The target is a dehydrogenase from Entomomonas, and the sequence used may cover just one of its domains. Its binding site was a mostly helical surface that mixed hydrophobic side chains with acids and glutamines.

Target sequence: MSQSITTTLEQLAHVRQILVALTETEQVSADEHALFIERFDELMQLLQDNAEDSQYLGQEIISQIFFRYPQVAHLIPRELLWFFGGDCLHFMPDEEIDLFQQLEDLQYQAESNGESFNWLQAKQQLLQKKP

The starting binder was an antibody Fv: VH: EVQLQQSGAELVKPGASVKLSCTASGFISDKQIIHWVKQRPEQGLEWIGRILFALGETKYDPKFQGKATITADTSSNTAYLQLSSLTSEDTAVYYCARGTSFLYWGQGTTLTVSS VL: DIVLTQSQKFMSTSVGDRVSVTCKASQNVKNKLAWYQQKPGQSPKALIYSATSRQSGVPDRFTGSGSGTDFTLTISNVQSEDLAEYFCQQNYSFPYTFGGGTKLEIK

Structure prediction before any mutation:
């Protein structure tokens, strides 16, 4: 019960653009950054191939953005953290984990009943927060 | 279909400990959250706490700190509720439930604490 | 802790009637309020989430309304199988808490 592979690849492509933009700064080692982008491209290829290893590599790579590139960590779509799970969940507060779990459970129940499920609409309904 | 199967009824003596189980089947992920809820006729439903399977991370109602310990075994998709230093106040039906919307509930486990 | 008060512990009604079960929160919980039905001898069943949204498979005669601190579960065209206890529950902040319940009797 996760977002589509196509949607995930679109979100990864967006993150990749952000990482490439960092290449123009003096804040990163060019060699280390290039190697990280190569691993990022490997992840996208594995995901396109629906390889089992894509989940674990994604957990590692997305988590490493928080350690290596904290200045852009807030730009990572939250759906990527949820999609890959595992150690990515360390970067999600309890209320956010609860939000995504509710969405998946609602989707599963609706689809089990033969009903369509509007993910965006359900997410908007659940996104009310404390002032 | 998600199903939560709980362990059978327990009759235990005051002062002992007990460990109740809740096994999930059907759609399962390492991201699942299992809650534990206590029900007594006079006290209604009380949330005990929850565990996030992927991280083994727990949250508890302060009233149950020191009384309840929630654990999980991800390889068997099973959550556990351990209750220590049992008293008559622990006599209740204990439910597990999945997810924050509590869409899926176990059948309940009756715990009776009697001397 | 956020206290949820269901002021009526017991209600009696007839098939075909309309009944409203109320729940008042001690603090603003926005729309993070759910309703559950528990029939005798059974586990609770989810009816409403986010104050107003019906769970899949729940008949449309069950309607949730309210926000903030005052919430209502309305059952229109009451059926004999609606004999149950109804609980509100907030998932706005830990610890999650439940209302004391309202037992609905059907004549």
């Amino acid at each position: 019960m996760s977002q589509s592979i196509t949607t995930t690849l679109e979100q990864l492509a967006h993150v990749r653009q952000i990482l490439v933009a960092l290449t123009e700064t003096e804040q990163v080692s060019a060699d280390e950054h290039a190697l990280f982008i190569e691993r990022f491209d490997e992840l996208m290829q594995l995901l396109q191939d629906n390889a089992e290893d894509s989940q674990y590599l994604g957990q590692e790579i997305i988590s490493q953005i928080f350690f290596r590139y904290p200045q852009v960590a807030h730009l990572i779509p939250r759906e990527l953290l949820w999609f890959f799970g595992g150690d990515c969940l360390h970067f999600m507060p309890d209320e956010e984990i609860d939000l995504f779990q509710q969405l998946e459970d609602l989707q599963y129940q609706a689809e089990s009943n033969g009903e369509s499920f509007n993910w965006l609409q359900a997410k908007q309904q659940l996104l009310q927060k404390k002032p | 279909e998600v199903q939560l199967q709980q362990s059978g009824a327990e009759l235990v003596k005051p002062g002992a400990s007990v460990k109740l189980s809740c096994t999930a089947s059907g759609f399962i992920s390492d991201k699942q959250i299992i809650h534990w809820v206590k029900q007594r006729p006079e006290q209604g439903l009380e949330w005990i706490g929850r565990i996030l399977f992927a991280l083994g991370e727990t949250k508890y109602d302060p009233k149950f700190q020191g009384k309840a310990t929630i654990t999980a075994d991800t390889s068997s998709n099973t959550a556990y509720l351990q209750l220590s230093s049992l008293t008559s106040e622990d006599t209740a039906v204990y439910y597990c439930a999945r997810g924050t919307s509590f869409l899926y509930w176990g059948q309940g486990t009756t715990l009776t604490v009697s001397s | 802790d956020i206290v949820l008060t269901q002021s009526q512990k017991f209600m009696s009604t007839s098939v075909g009637d309309r009944v409203s079960v109320t729940c008042k929160a001690s603090q603003n919980v926005k729309n993070k309020l759910a309703w559950y039905q528990q029939k005798p001898g059974q586990s609770p069943k989810a009816l409403i989430y986010s104050a107003t949204s019906r769970q899949s498979g729940v008949p449309d005669r069950f309607t949730g309304s309210g926000s903030g601190t005052d919430f209502t579960l309305t059952i229109s065209n009451v059926q004999s199988e609606d004999l149950a206890e109804y609980f509100c529950q907030q998932n706005y902040s830990f610890p999650y808490t439940f209302g004391g319940g309202t037992k609905l009797e059907i004549k």

Every complex here was modeled, and every binding outcome was predicted from those models rather than measured. Binder residues are marked HC (heavy chain) or LC (light chain) and numbered sequentially along each chain, while unmarked residues belong to the target. Each mutant was compared with the parent, meaning the leading design at that point, which changed only when a mutant outperformed it.

HC K31L + HC R98S was far less likely to bind, by the model. HC K31 had lain against W82, G85 and L89, hydrogen-bonded to the W82 backbone and formed a salt bridge with E104, while HC R98 had paired with D105. The mutant could not be placed reliably, perhaps because neither replacement could complement these acids.

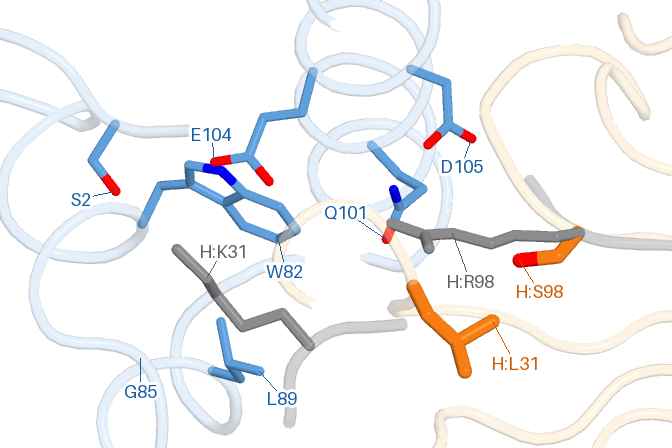
HC K31L + HC R98S laid onto the parent's pose near W82, E104 and D105, with old side chains gray, new ones orange and target residues blue. Each close-up shows one of several predicted models, with close polar atoms joined by dashes; the text counts only contacts that most of the models share.

HC L55W + LC N91S was predicted to destabilize the complex severely. HC L55 in CDR-H2 had rested on L89 and H90, whereas LC N91 had no lasting contact. Tryptophan may have been too bulky there, but the pose was too uncertain to tell.

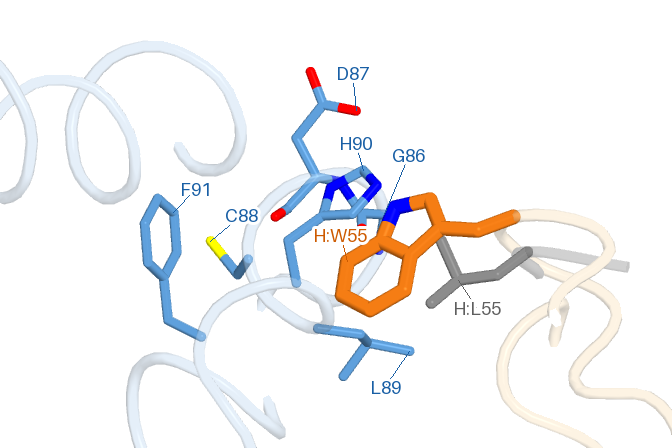
HC L55W beside L89 and H90.

With HC Y104R + LC S56F, predicted affinity decreased. HC Y104 had leaned on D105, and LC S56 had touched Q109 and A110 and hydrogen-bonded to N113 and E115. No dependable complex emerged, though phenylalanine lacks the hydroxyl that suited this polar edge.

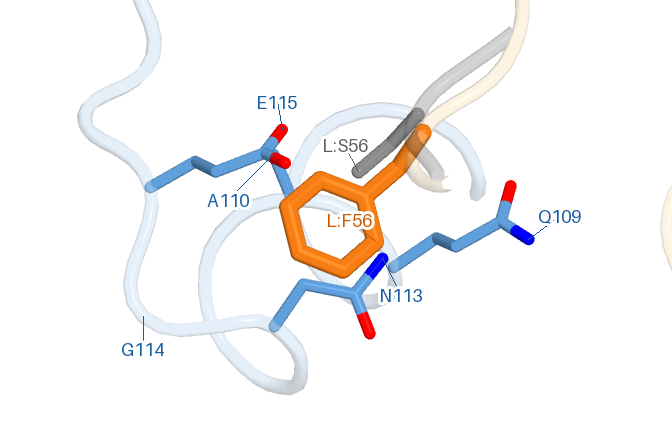
LC S56F laid onto the parent's pose near Q109, N113 and E115.

HC K31M + LC K30I lowered predicted affinity sharply. Methionine approximates lysine's reach but lacks the charged tip that had engaged E104 and the W82 backbone. LC K30 had contacted P131, and with no credible pose the effects could not be separated.

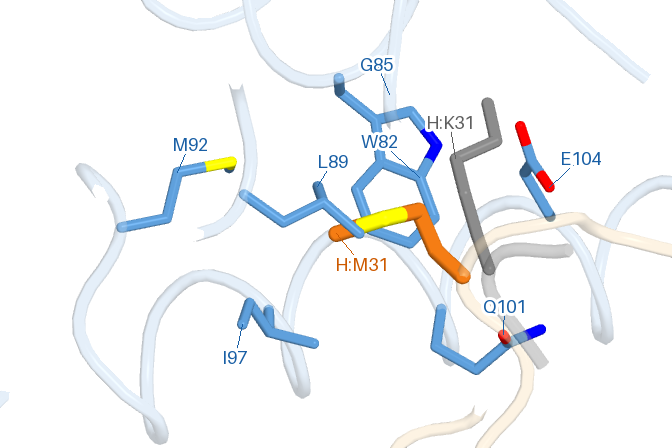
HC K31M laid onto the parent's pose near W82, L89 and E104.

HC L52I + HC L55M was less likely to bind, by the model. The leucines had together covered L89, H90 and I97. Both replacements stayed hydrophobic, yet the binder's position became uncertain, suggesting that shape mattered on this patch.

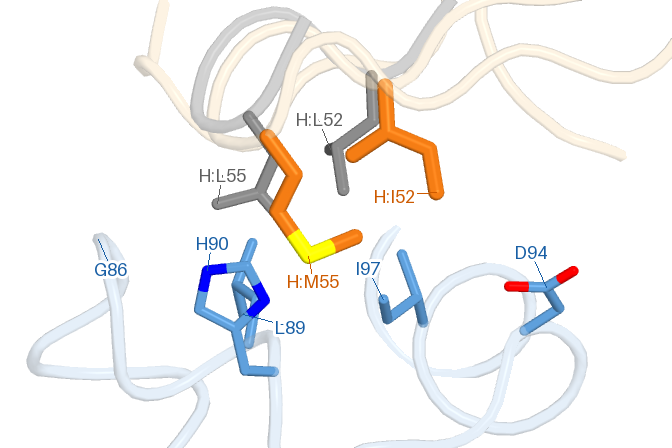
HC L52I + HC L55M near L89, H90 and I97.

HC L52F + HC L55N was predicted to stabilize the complex greatly and became the parent. HC F52 kept the contacts with L89 and I97 and also reached W82, while HC N55 no longer engaged the target consistently. HC T100 gained hydrogen bonds involving the D98 backbone and Q101. HC K31 lost G85 and its salt bridge to E104, and HC R50 lost its bridge to D94. Fuller aromatic coverage of the hydrophobic patch was a plausible explanation, although neither mutation was tested alone.

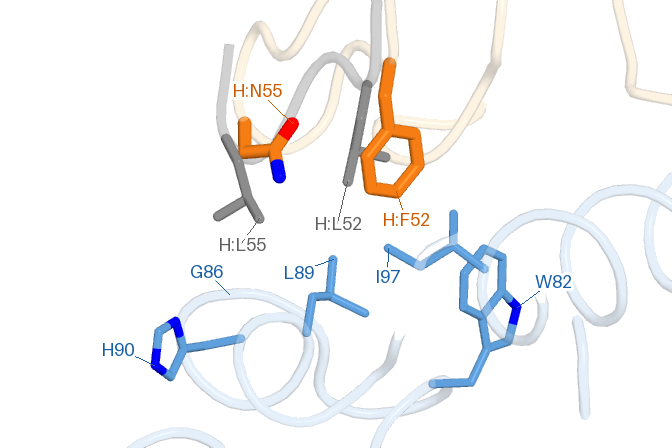
HC L52F + HC L55N near W82, L89, H90 and I97.

For HC D30N + HC F52L, predicted affinity fell steeply. HC D30 had made no persistent contact, whereas HC F52 had spanned W82, L89 and I97. The mutant gave no trustworthy pose, consistent with the ring being important, since leucine had earlier fallen short of W82.

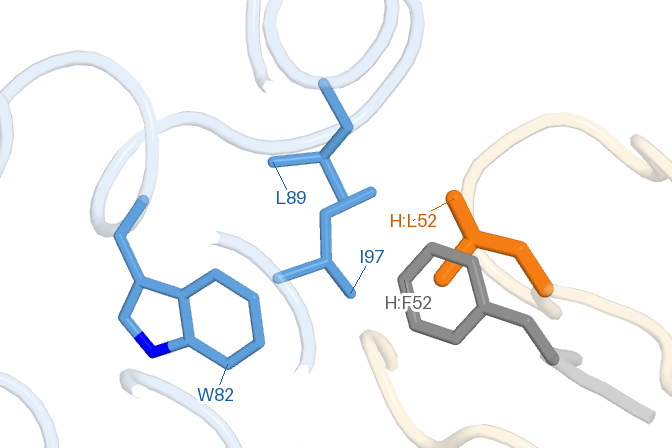
HC F52L near W82, L89 and I97.

HC F52W + HC T100S made binding much less likely in the model. Despite its size, HC W52 met L89 and I97 but missed W82. In CDR-H3, HC S100 still touched D98 and Q102 and hydrogen-bonded to D98, but the bonds to the D98 backbone and Q101 disappeared. New contacts from LC N31 and LC S50 to Q125 evidently did not compensate.

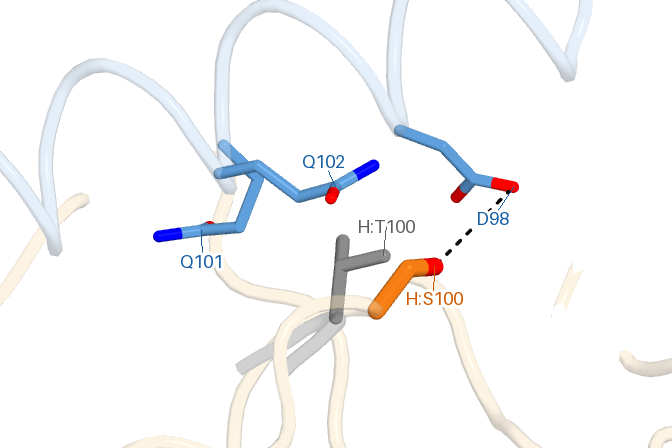
HC T100S near D98, Q101 and Q102.

A large predicted destabilization followed HC F52T + LC Y49L. Each mutation removed a ring from a hydrophobic surface, as HC F52 had covered the W82 patch and the framework residue LC Y49 had covered L106 and L126. The smaller side chains may have left gaps, but the pose was unresolved.

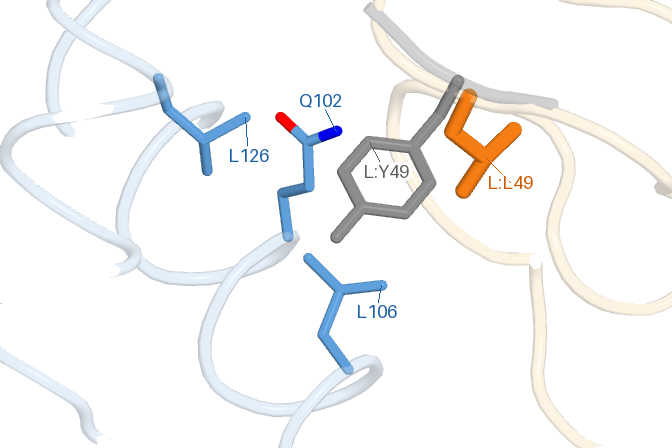
LC Y49L laid onto the parent's pose near L106 and L126.

HC F27G + HC Y104H markedly decreased predicted affinity. HC F27 had sat against E104 and Y108, and HC Y104 against D105 and Q109, with a hydrogen bond to the latter. No reliable arrangement was found. Deleting one ring and shrinking the other probably left this helix poorly covered.

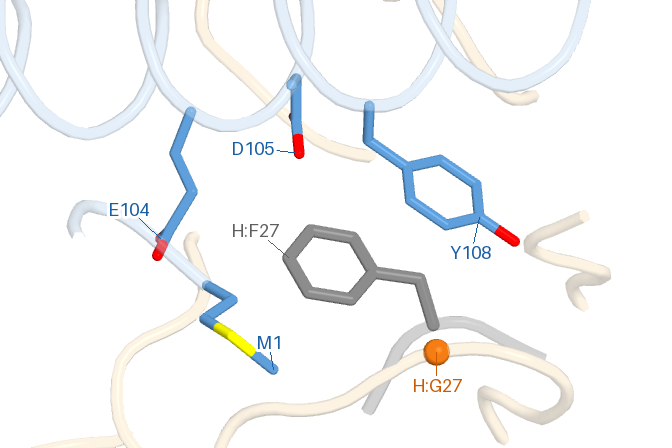
HC F27G laid onto the parent's pose near E104 and Y108.

With HC L103A + HC Y104W, predicted affinity increased, and both mutations were carried forward. HC L103 had contacted D105 and Q109, but alanine only grazed Q109. HC W104 gave up tyrosine's hydrogen bond while spreading across D105, Y108 and Q109, possibly helped by its smaller neighbor. The gain came despite the loss of the HC R98 salt bridge to D105 and the LC S56 hydrogen bond to E115.

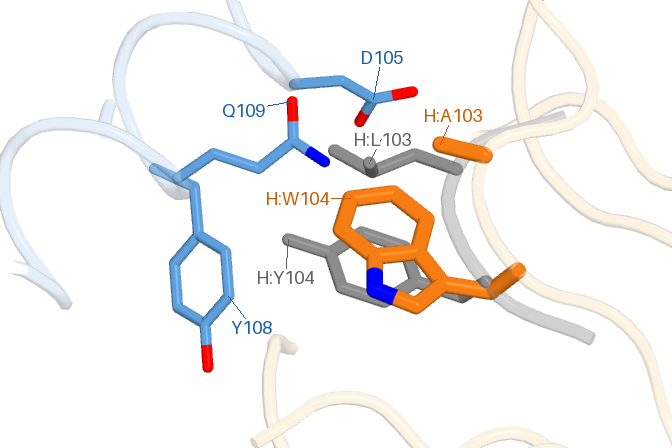
HC L103A + HC Y104W near D105, Y108 and Q109.

HC G99R + LC S50G was predicted to be strongly destabilizing. HC G99 had only brushed Q101 and D105, and LC S50 had skimmed Q102 and L126. Arginine might have crowded the interface despite the nearby acids, but these faint contacts and an uncertain pose left the cause open.

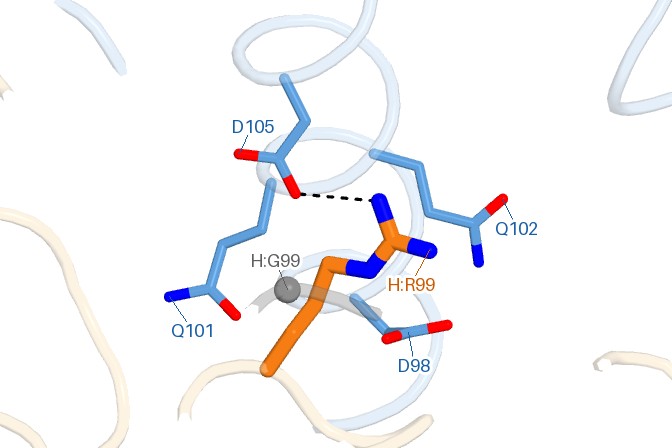
HC G99R near D98, Q101 and D105.

By the model, HC T100S + HC W104Y was much less likely to bind. Serine again bonded to D98 but lost threonine's hydrogen bonds to the D98 backbone and Q101, and this time Q102 too. Tyrosine retained D105 and Q109 without reaching Y108. HC R98 regained its salt bridge, HC S101 met Q102 and LC K32 bonded to the L126 backbone, apparently without making up the difference. Threonine's methyl may have helped hold the loop in its bonding geometry.

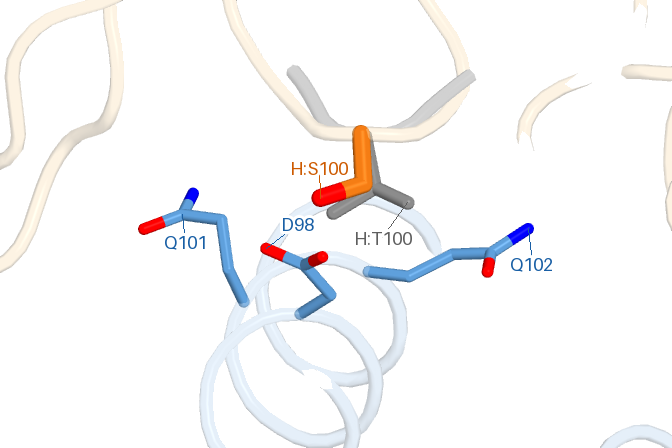
HC T100S beside D98, Q101 and Q102.

HC A54F + LC Y49F caused a large drop in predicted affinity. HC A54 had scarcely reached L89, whereas HC F54 pressed against G86 and L89. However, HC F52 lost W82 and L89, suggesting that the rings competed for space. LC F49 kept L106 but lost L126, and HC T100 lost its bond to the D98 backbone. HC I33 gained contact with D98, and HC R98 paired with D105 again.

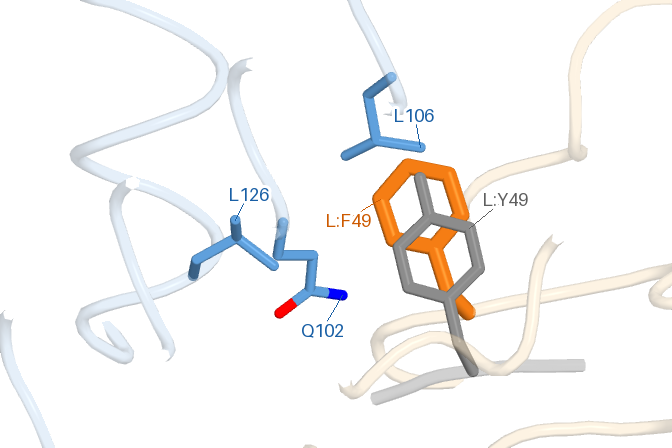
LC Y49F near L106 and L126.

HC Q32M + HC N55L was more likely to bind, by the model, and became the parent. Restored HC L55 lay against L89 and H90, which asparagine had left unengaged. HC M32, like the glutamine, only grazed Q101, and HC E1 lost its backbone hydrogen bond to Y108. The leucine offered the clearer explanation, though methionine could have contributed.

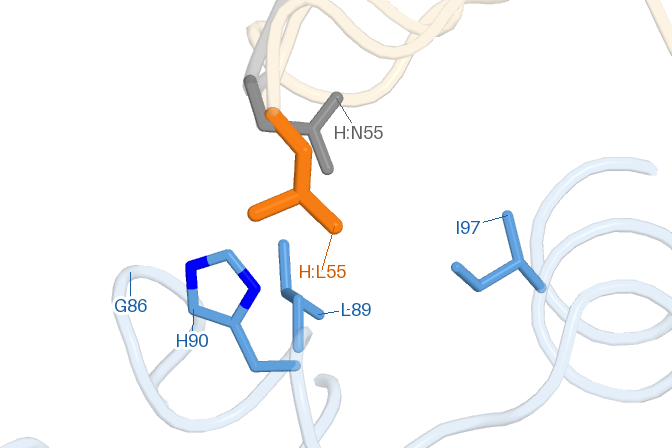
HC N55L near L89 and H90.

HC F52R + HC L55Q was predicted to destabilize the complex substantially. HC R52 kept I97, paired with D94 and hydrogen-bonded to the backbones of L89 and M92, but left W82. HC Q55 touched G86 and H90 and bonded to D87, but left L89. The binder shifted, breaking the links from HC S29 to E104, HC R50 to D98 and HC K59 to D94. New polar bonds seemed a poor exchange for hydrophobic burial and the earlier pose.

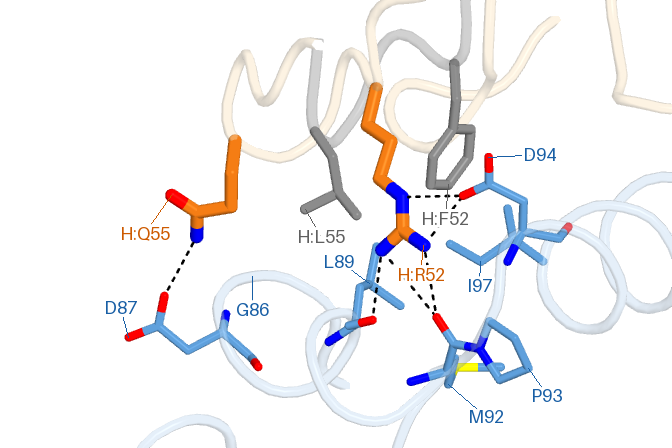
HC F52R + HC L55Q near D87, L89, M92, D94 and I97.

Predicted affinity decreased greatly with HC R50P + LC K30L. HC R50 had formed a salt bridge with D98, while LC K30 had only skirted Q128. The complex could not be modeled with confidence. Proline removed the charge and may also have distorted the start of CDR-H2.

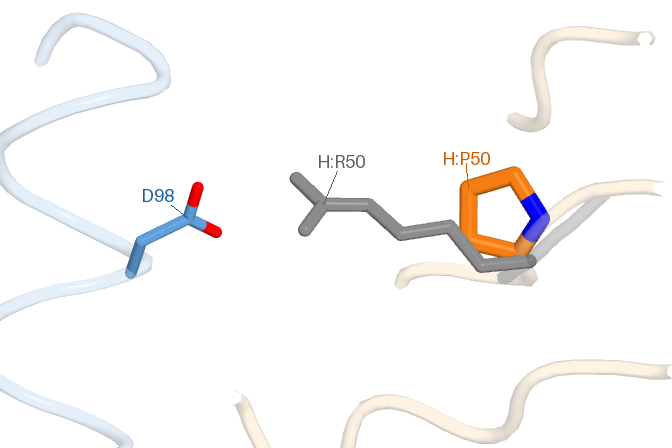
HC R50P laid onto the parent's pose near D98.

The best design overall differed from the start by HC Q32M + HC L52F + HC L103A + HC Y104W, with HC L55 restored. It was far more likely to bind than the starting Fv, by the model, and its interface was predicted with confidence.

Final sequence: VH: EVQLQQSGAELVKPGASVKLSCTASGFISDKMIIHWVKQRPEQGLEWIGRIFFALGETKYDPKFQGKATITADTSSNTAYLQLSSLTSEDTAVYYCARGTSFAWWGQGTTLTVSS VL: DIVLTQSQKFMSTSVGDRVSVTCKASQNVKNKLAWYQQKPGQSPKALIYSATSRQSGVPDRFTGSGSGTDFTLTISNVQSEDLAEYFCQQNYSFPYTFGGGTKLEIK

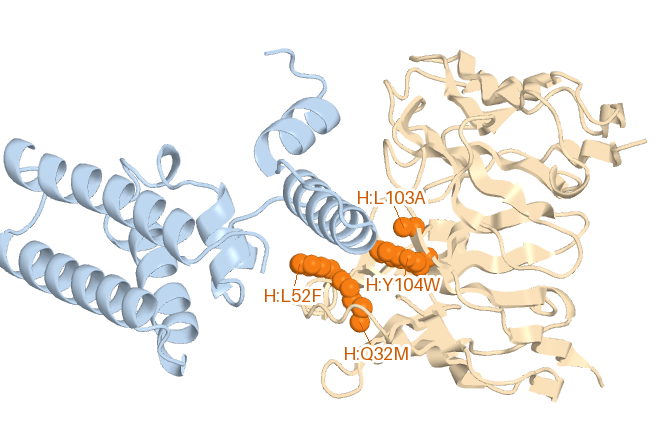
The whole final complex, with the target pale blue, the binder pale orange and side chains that differ from the start as orange spheres.

Because mutations came in pairs, preferences at single positions remained inferences. The predictions favored well-fitted nonpolar cover of W82, L89, H90 and I97, with phenylalanine at HC 52 and leucine at HC 55, although asparagine was tolerated at the latter. They also favored aromatic cover from E104 to Q109, supplied by HC F27 and by HC W104 beside a small HC A103, with LC Y49 on L106.

The polar surface was best served by HC T100 bonding to D98 and Q101, HC K31 reaching the W82 backbone, and LC S56 bonding to N113. HC R50 and HC K59 supplied positive charge opposite D98 and D94, whereas the salt bridge to D105 appeared dispensable. The predictions argued against designs that replaced the HC 52 ring, added bulk beside it, trimmed HC T100 to serine, or removed the charge at HC 31 or HC 50.